The target is a DUF4412 domain-containing protein from Planctomycetia.

Target sequence: MPLKAPTLLLLLASPVCAAGSYKEAPQEVELTINGEKHLLMEGQASRIEVNGRAVSARVVRRPASTLKVDRFTFTYPSSFSLLKSQDGGDSSASWMLKGKKCQLTIHRKDKSTTLEFLTEHMSEFYKGISDVKRVREKSVSLTCGSRTVKGVRFLMDTKREGTNYQDYFQLPVKSERYNYFLVVHAKPGDTEADQAKDMLASTLQ

Starting nanobody binder, numbered sequentially: DVQLQESGGGLVQAGGSLRLSCAASGSKIENFSVGWWRQAPGKEREFVARIYILGYKKLADSVKGRFTISIDSAENTLALQMNRLKPEDTAVYYCFAYSYKEYWGQGTQVTVSS

Predicted starting complex, target first:
Amino acid sequence: MPLKAPTLLLLLASPVCAAGSYKEAPQEVELTINGEKHLLMEGQASRIEVNGRAVSARVVRRPASTLKVDRFTFTYPSSFSLLKSQDGGDSSASWMLKGKKCQLTIHRKDKSTTLEFLTEHMSEFYKGISDVKRVREKSVSLTCGSRTVKGVRFLMDTKREGTNYQDYFQLPVKSERYNYFLVVHAKPGDTEADQAKDMLASTLQ
Amino acid sequence: DVQLQESGGGLVQAGGSLRLSCAASGSKIENFSVGWWRQAPGKEREFVARIYILGYKKLADSVKGRFTISIDSAENTLALQMNRLKPEDTAVYYCFAYSYKEYWGQGTQVTVSS
Repeated sequence: MPLKAPTLLLLLASPVCAAGSYKEAPQEVELTINGEKHLLMEGQASRIEVNGRAVSARVVRRPASTLKVDRFTFTYPSSFSLLKSQDGGDSSASWMLKGKKCQLTIHRKDKSTTLEFLTEHMSEFYKGISDVKRVREKSVSLTCGSRTVKGVRFLMDTKREGTNYQDYFQLPVKSERYNYFLVVHAKPGDTEADQAKDMLASTLQ
Repeated sequence: DVQLQESGGGLVQAGGSLRLSCAASGSKIENFSVGWWRQAPGKEREFVARIYILGYKKLADSVKGRFTISIDSAENTLALQMNRLKPEDTAVYYCFAYSYKEYWGQGTQVTVSS
């Protein structure tokens, strides 16, 4: 059975193990509706009155999870599933964070691998996918603390799924043996992807 | 530099299977985009399958569902598993590696009889 083209874009080699997540203790949350304040306990259904009517409300905070990549630790939303893969032996590995409509993957490669080498043939690769009508290459950036990391965006117009992007960044981490790269697949305007990028980048200090 | 040595070719009946191997030496195969091309007598070399540096795989339409490409990093080898072979798969199969220039193996003959 053939796979759909967008599924092929998201698939990477080798199976991975999922990591567990942790939950923080519930906290009291203040909700304002129509100028009225309501106190709710995070994660619990509460009865509140809105315009004279009783309604059931629940507030949930999505906790953060941590991912260790060699000696580095990243923070990501707990709603993402973690898939880890080792391809290319001990020198190459990947850690995939899969969200509802997006995917962020950290790739470890030998120190000789540059962002330019990773990306120089990717436009032609994406153009070769049958569902893809057009590929445009653009500059993008990721803010990591006080540093701005430049990257490459491939913007893909598809026949069946609208416009998607693939962003490529070299992560600004120090290692004598390896370079680390972040690849993000999402639709433009995907807030889940934007939040995950920001959370991951905020821990690269 | 990398040197590439193919093996596993031979004669097989239609519907059969073969596994080609490409041993890399001089450099780790994981530092290259690697693949397989083939050339039938009197024809131009044509793409069969490729693994890009980040592990993305692409196969030619004519071999999708029948061929599988993989890397064994511990053995520093590239493999092509060919199933349900057809006479039109008859060709010399070349291992290919790329980083900043092209590297090619010497080729291995695959012959599929009807």

All structures and binding effects described here are computed predictions, not measurements.

Good or bad for binding: S33E in the binder's CDR1?

Prediction: Good, and this mutant becomes the parent. Serine only grazes target F117, whereas glutamate hydrogen-bonds to and packs against target H121. That added reach probably outweighs the loss of packing between binder K58 and target F125.

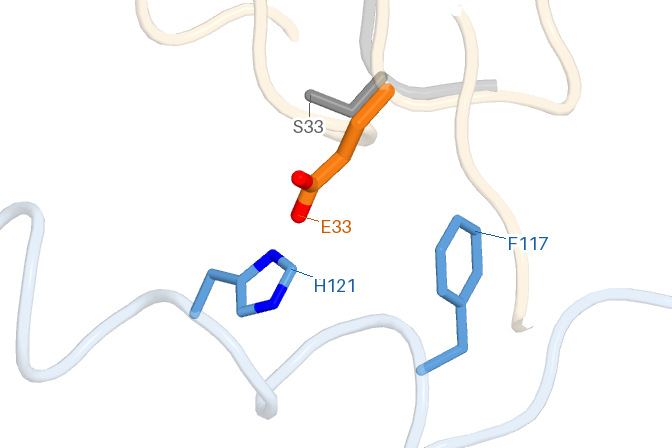
S33E near target F117 and H121, with the old side chain gray, the new one orange and target residues blue. In every panel, a dashed line is a polar contact in that particular model; the discussion ignores those that don't recur across predictions.

Would one expect L54F, in CDR2, to bind less well than the parent?

Prediction: Yes, much weaker binding is expected, so leucine stays. It nestles against target H107, L118 and Y168, while the mutant yields no reliable bound structure. A rigid ring may fit this hydrophobic spot poorly.

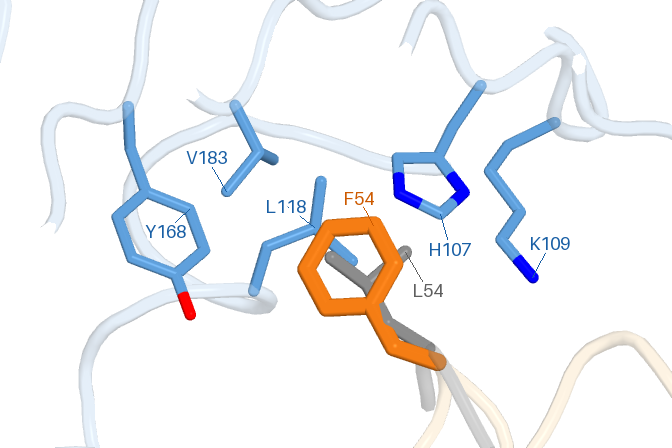
L54F with target H107, K109, L118, Y168 and V183.

Does the E33D mutant lose affinity for the target?

Prediction: Yes, a great deal, and the parent stands. Glutamate hydrogen-bonds to target H121, but the aspartate mutant cannot be placed with confidence. The charge is the same, which suggests that side-chain length matters.

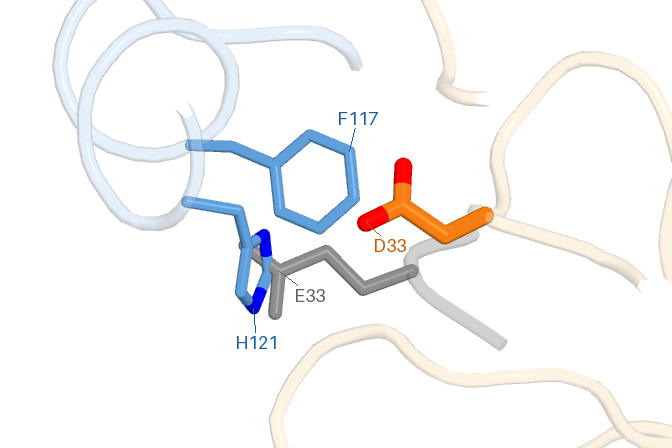
E33D with target F117 and H121.

What does L54M do to the strength of the complex?

Prediction: It strengthens it, and the edit is carried forward. Methionine meets the same target residues as leucine, H107, L118 and Y168, so the contacts alone do not explain the gain. Its flexible, unbranched chain may settle among them more comfortably.

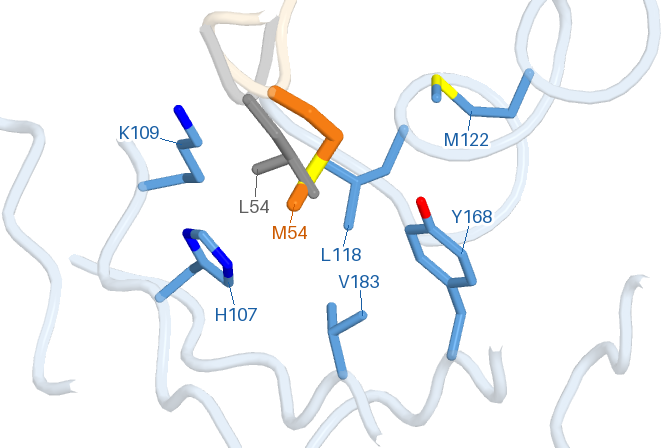
L54M with target H107, K109, L118, M122, Y168 and V183.

Before E30Y goes on an order sheet, does this CDR1 edit hurt binding?

Prediction: Yes, binding suffers, so glutamate is retained. Both residues hydrogen-bond to the side chain and backbone of target S91, and tyrosine extends the packing to target D90 and S92. These contacts leave the decline unexplained, though a ring may suit this polar loop less well.

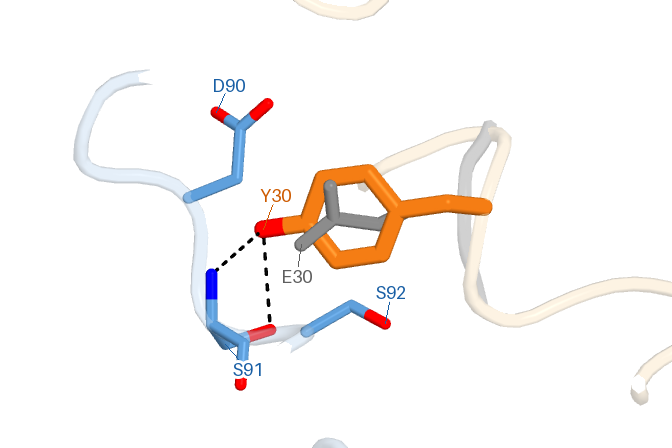
E30Y with target D90, S91 and S92.

Does R50H, in CDR2, strengthen the binder's hold on the target?

Prediction: No, binding gets far weaker, and the edit is dropped. Arginine forms a salt bridge with target E124, while histidine makes no lasting contact. Being shorter and mostly uncharged, it probably cannot replace that pairing.

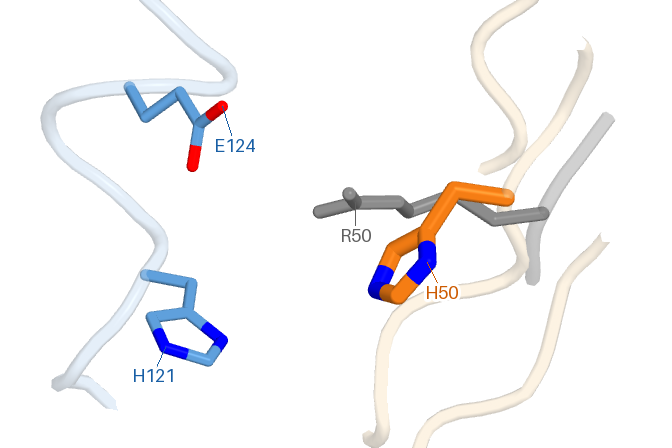
R50H with target H121 and E124.

Good or bad for binding: Y98V in CDR3?

Prediction: Very bad, so the parent is unchanged. Tyrosine lies against F117, E120 and H121 on a target helix and hydrogen-bonds to E120. With valine, no dependable complex emerges, plausibly because both the broad ring and its hydroxyl are gone.

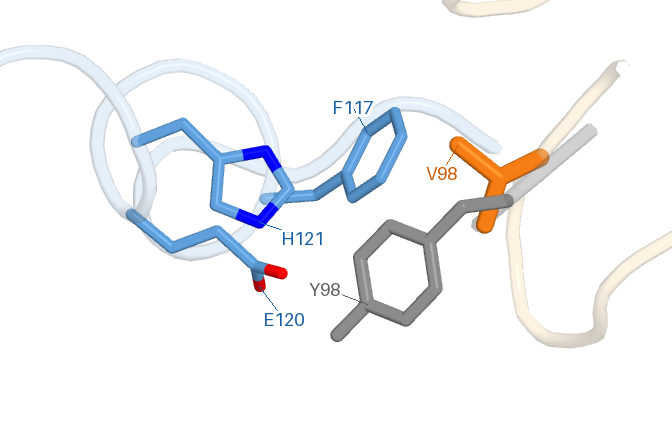
Y98V with target F117, E120 and H121.

Would one expect the E33Y mutant to bind less well than the parent?

Prediction: Yes, far less well, and glutamate stays. Its hydrogen bond and packing with target H121 give way to an uncertain binding arrangement. Tyrosine can also hydrogen-bond, but its bulk may put the hydroxyl in the wrong place.

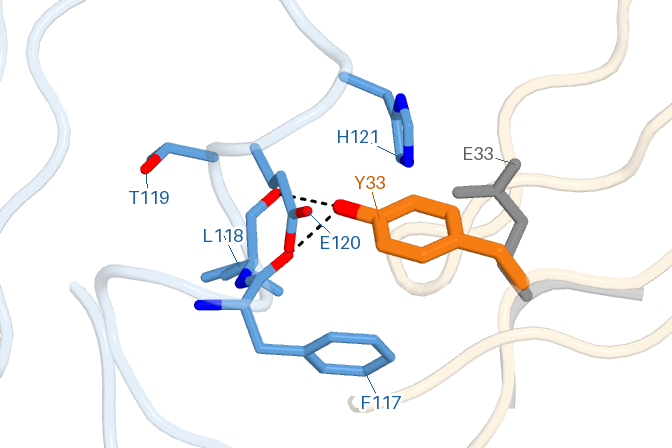
E33Y with target F117, L118, T119, E120 and H121.

Does the Y98L mutant lose affinity?

Prediction: Yes, the loss is large, and tyrosine is kept. Leucine is bigger than valine, yet it too gives no trustworthy bound structure. Aliphatic bulk apparently cannot replace tyrosine's packing on the target helix and its hydrogen bond to target E120.

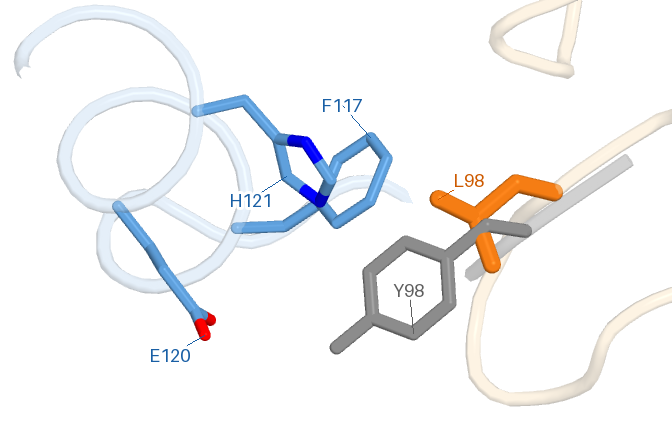
Y98L with target F117, E120 and H121.

What does R50K do to the strength of the complex?

Prediction: It strengthens it, making this mutant the new parent. Lysine preserves arginine's salt bridge with target E124. The shared contact does not account for the improvement, although the slimmer charged tip might fit more easily.

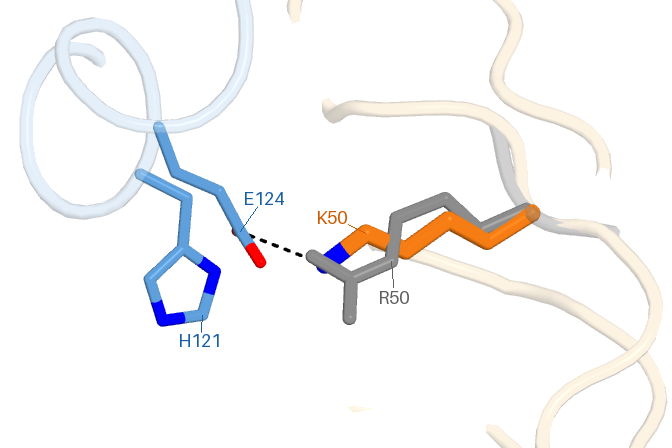
R50K with target H121 and E124.

Before E30D is ordered, does it hurt binding?

Prediction: Yes, binding suffers, and the parent remains. Glutamate packs against target G89 and S91, hydrogen-bonding to their backbone and to the S91 side chain. Aspartate merely brushes target S92, so it seems too short to engage this loop.

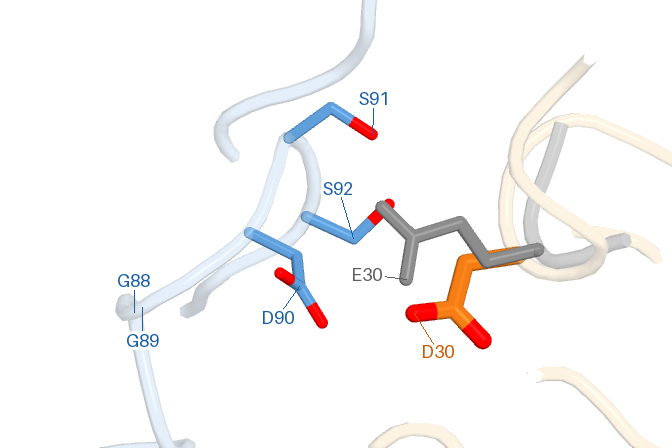
E30D with target G88, G89, D90, S91 and S92.

Does S99Q, in CDR3, strengthen the binder's hold?

Prediction: Yes, and the edit joins the parent. Glutamine keeps serine's packing on target F117 and adds a hydrogen bond to target S112. Neighboring binder Y100 now also packs on F117 and hydrogen-bonds to the S112 backbone, so the benefit may extend beyond the edited residue.

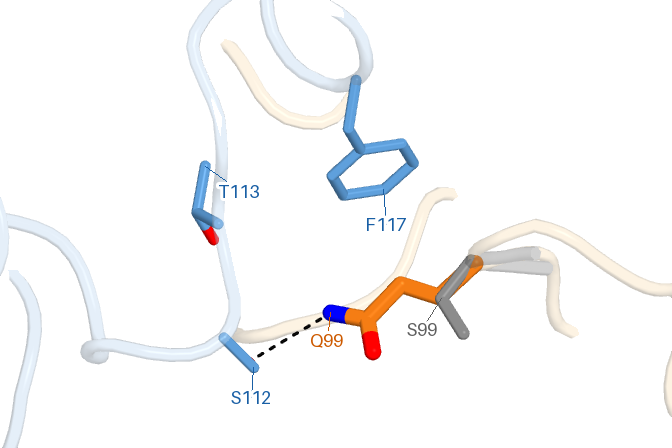
S99Q with target S112, T113 and F117.

Good or bad for binding: Y98N?

Prediction: Very bad, so tyrosine stays. Asparagine scarcely reaches target F117 and H121 and lacks the hydrogen bond to target E120. Binder Y100 also loses its bond to target S112, though binder E30 gains packing on target S91. Polarity without the ring appears insufficient.

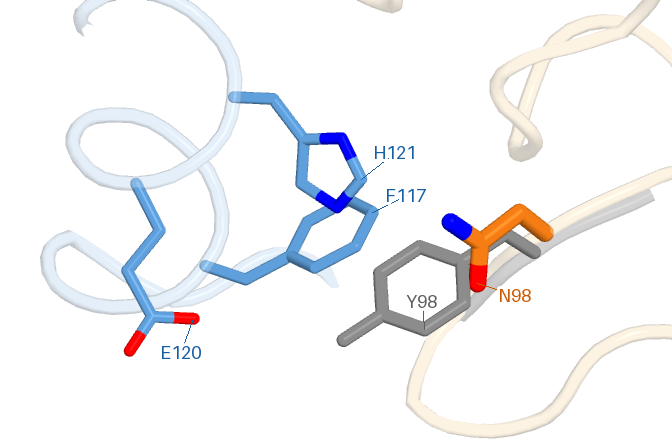
Y98N with target F117, E120 and H121.

Would one expect E33F to bind less well than the parent?

Prediction: Yes, much weaker binding is expected, and the edit is discarded. Phenylalanine rests against target F117 and H121 but cannot make glutamate's hydrogen bond to H121. Binder M54 also loses contact with target M122. Aromatic packing seems a poor substitute for a well-placed polar group.

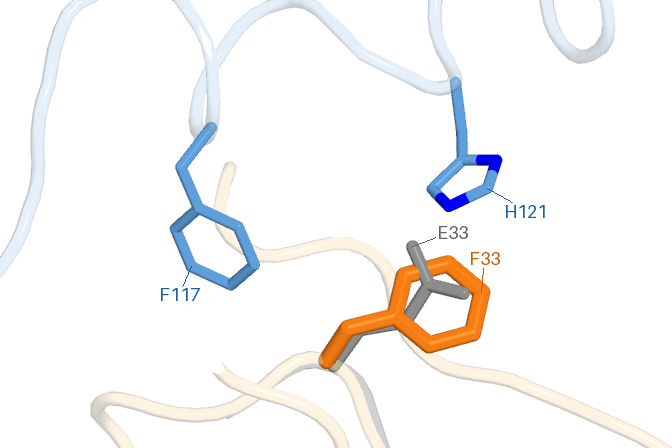
E33F with target F117 and H121.

Does the M54F mutant lose affinity?

Prediction: Yes, heavily, so methionine is kept. Phenylalanine retains target H107, L118 and Y168, gives up M122 and reaches K109 and V183. Elsewhere, binder K58 gains a salt bridge with target E124, while binder E30 stops packing on target G89. The contacts do not readily explain so large a drop, but as with L54F, the ring may fit awkwardly.

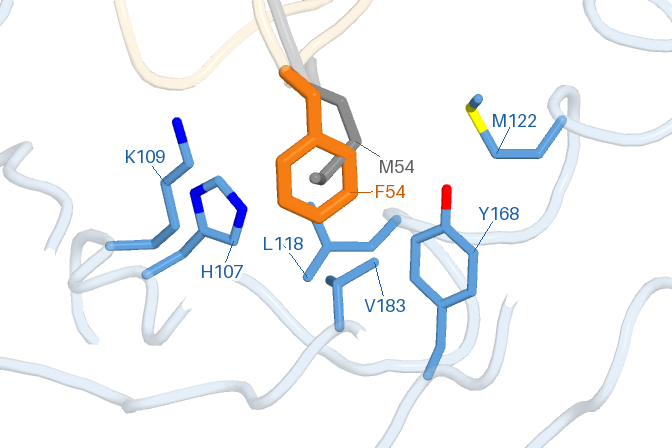
M54F with target H107, K109, L118, M122, Y168 and V183.

The best design overall carries S33E, R50K, L54M and S99Q. Its interface is modelled with confidence, and it is predicted to bind far better than the starting nanobody.

Final sequence: DVQLQESGGGLVQAGGSLRLSCAASGSKIENFEVGWWRQAPGKEREFVAKIYIMGYKKLADSVKGRFTISIDSAENTLALQMNRLKPEDTAVYYCFAYQYKEYWGQGTQVTVSS

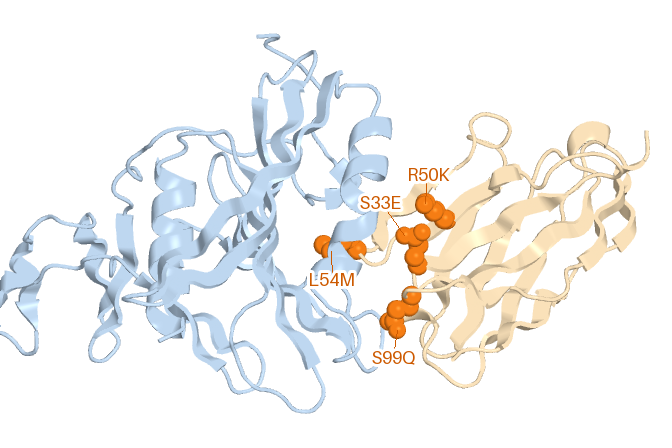
The final complex, with the target pale blue, the binder pale orange and side chains that differ from the start as orange spheres.

For this target, the predictions favor a binder that covers the helix from F117 to F125 and meets its polar side chains. That means tyrosine at binder position 98 for target F117, E120 and H121, glutamate at 33 for target H121, and a long positive side chain at 50, preferably lysine, for target E124. Flexible, hydrophobic methionine at 54 suits the patch around target H107, L118, M122 and Y168.

The target's loops appear to want polar groups with enough reach: glutamate at binder position 30 for G89 and S91, and glutamine at 99 for S112. Binder Y52, I53, Y56 and Y100 add packing along the helix, though no edits test them.

The predictions argue against shortening either glutamate to aspartate, placing tyrosine at 30 or aromatic rings at 33 or 54, using histidine at 50, and trading Y98 for a smaller residue. Touching more of the target does not by itself improve predicted binding.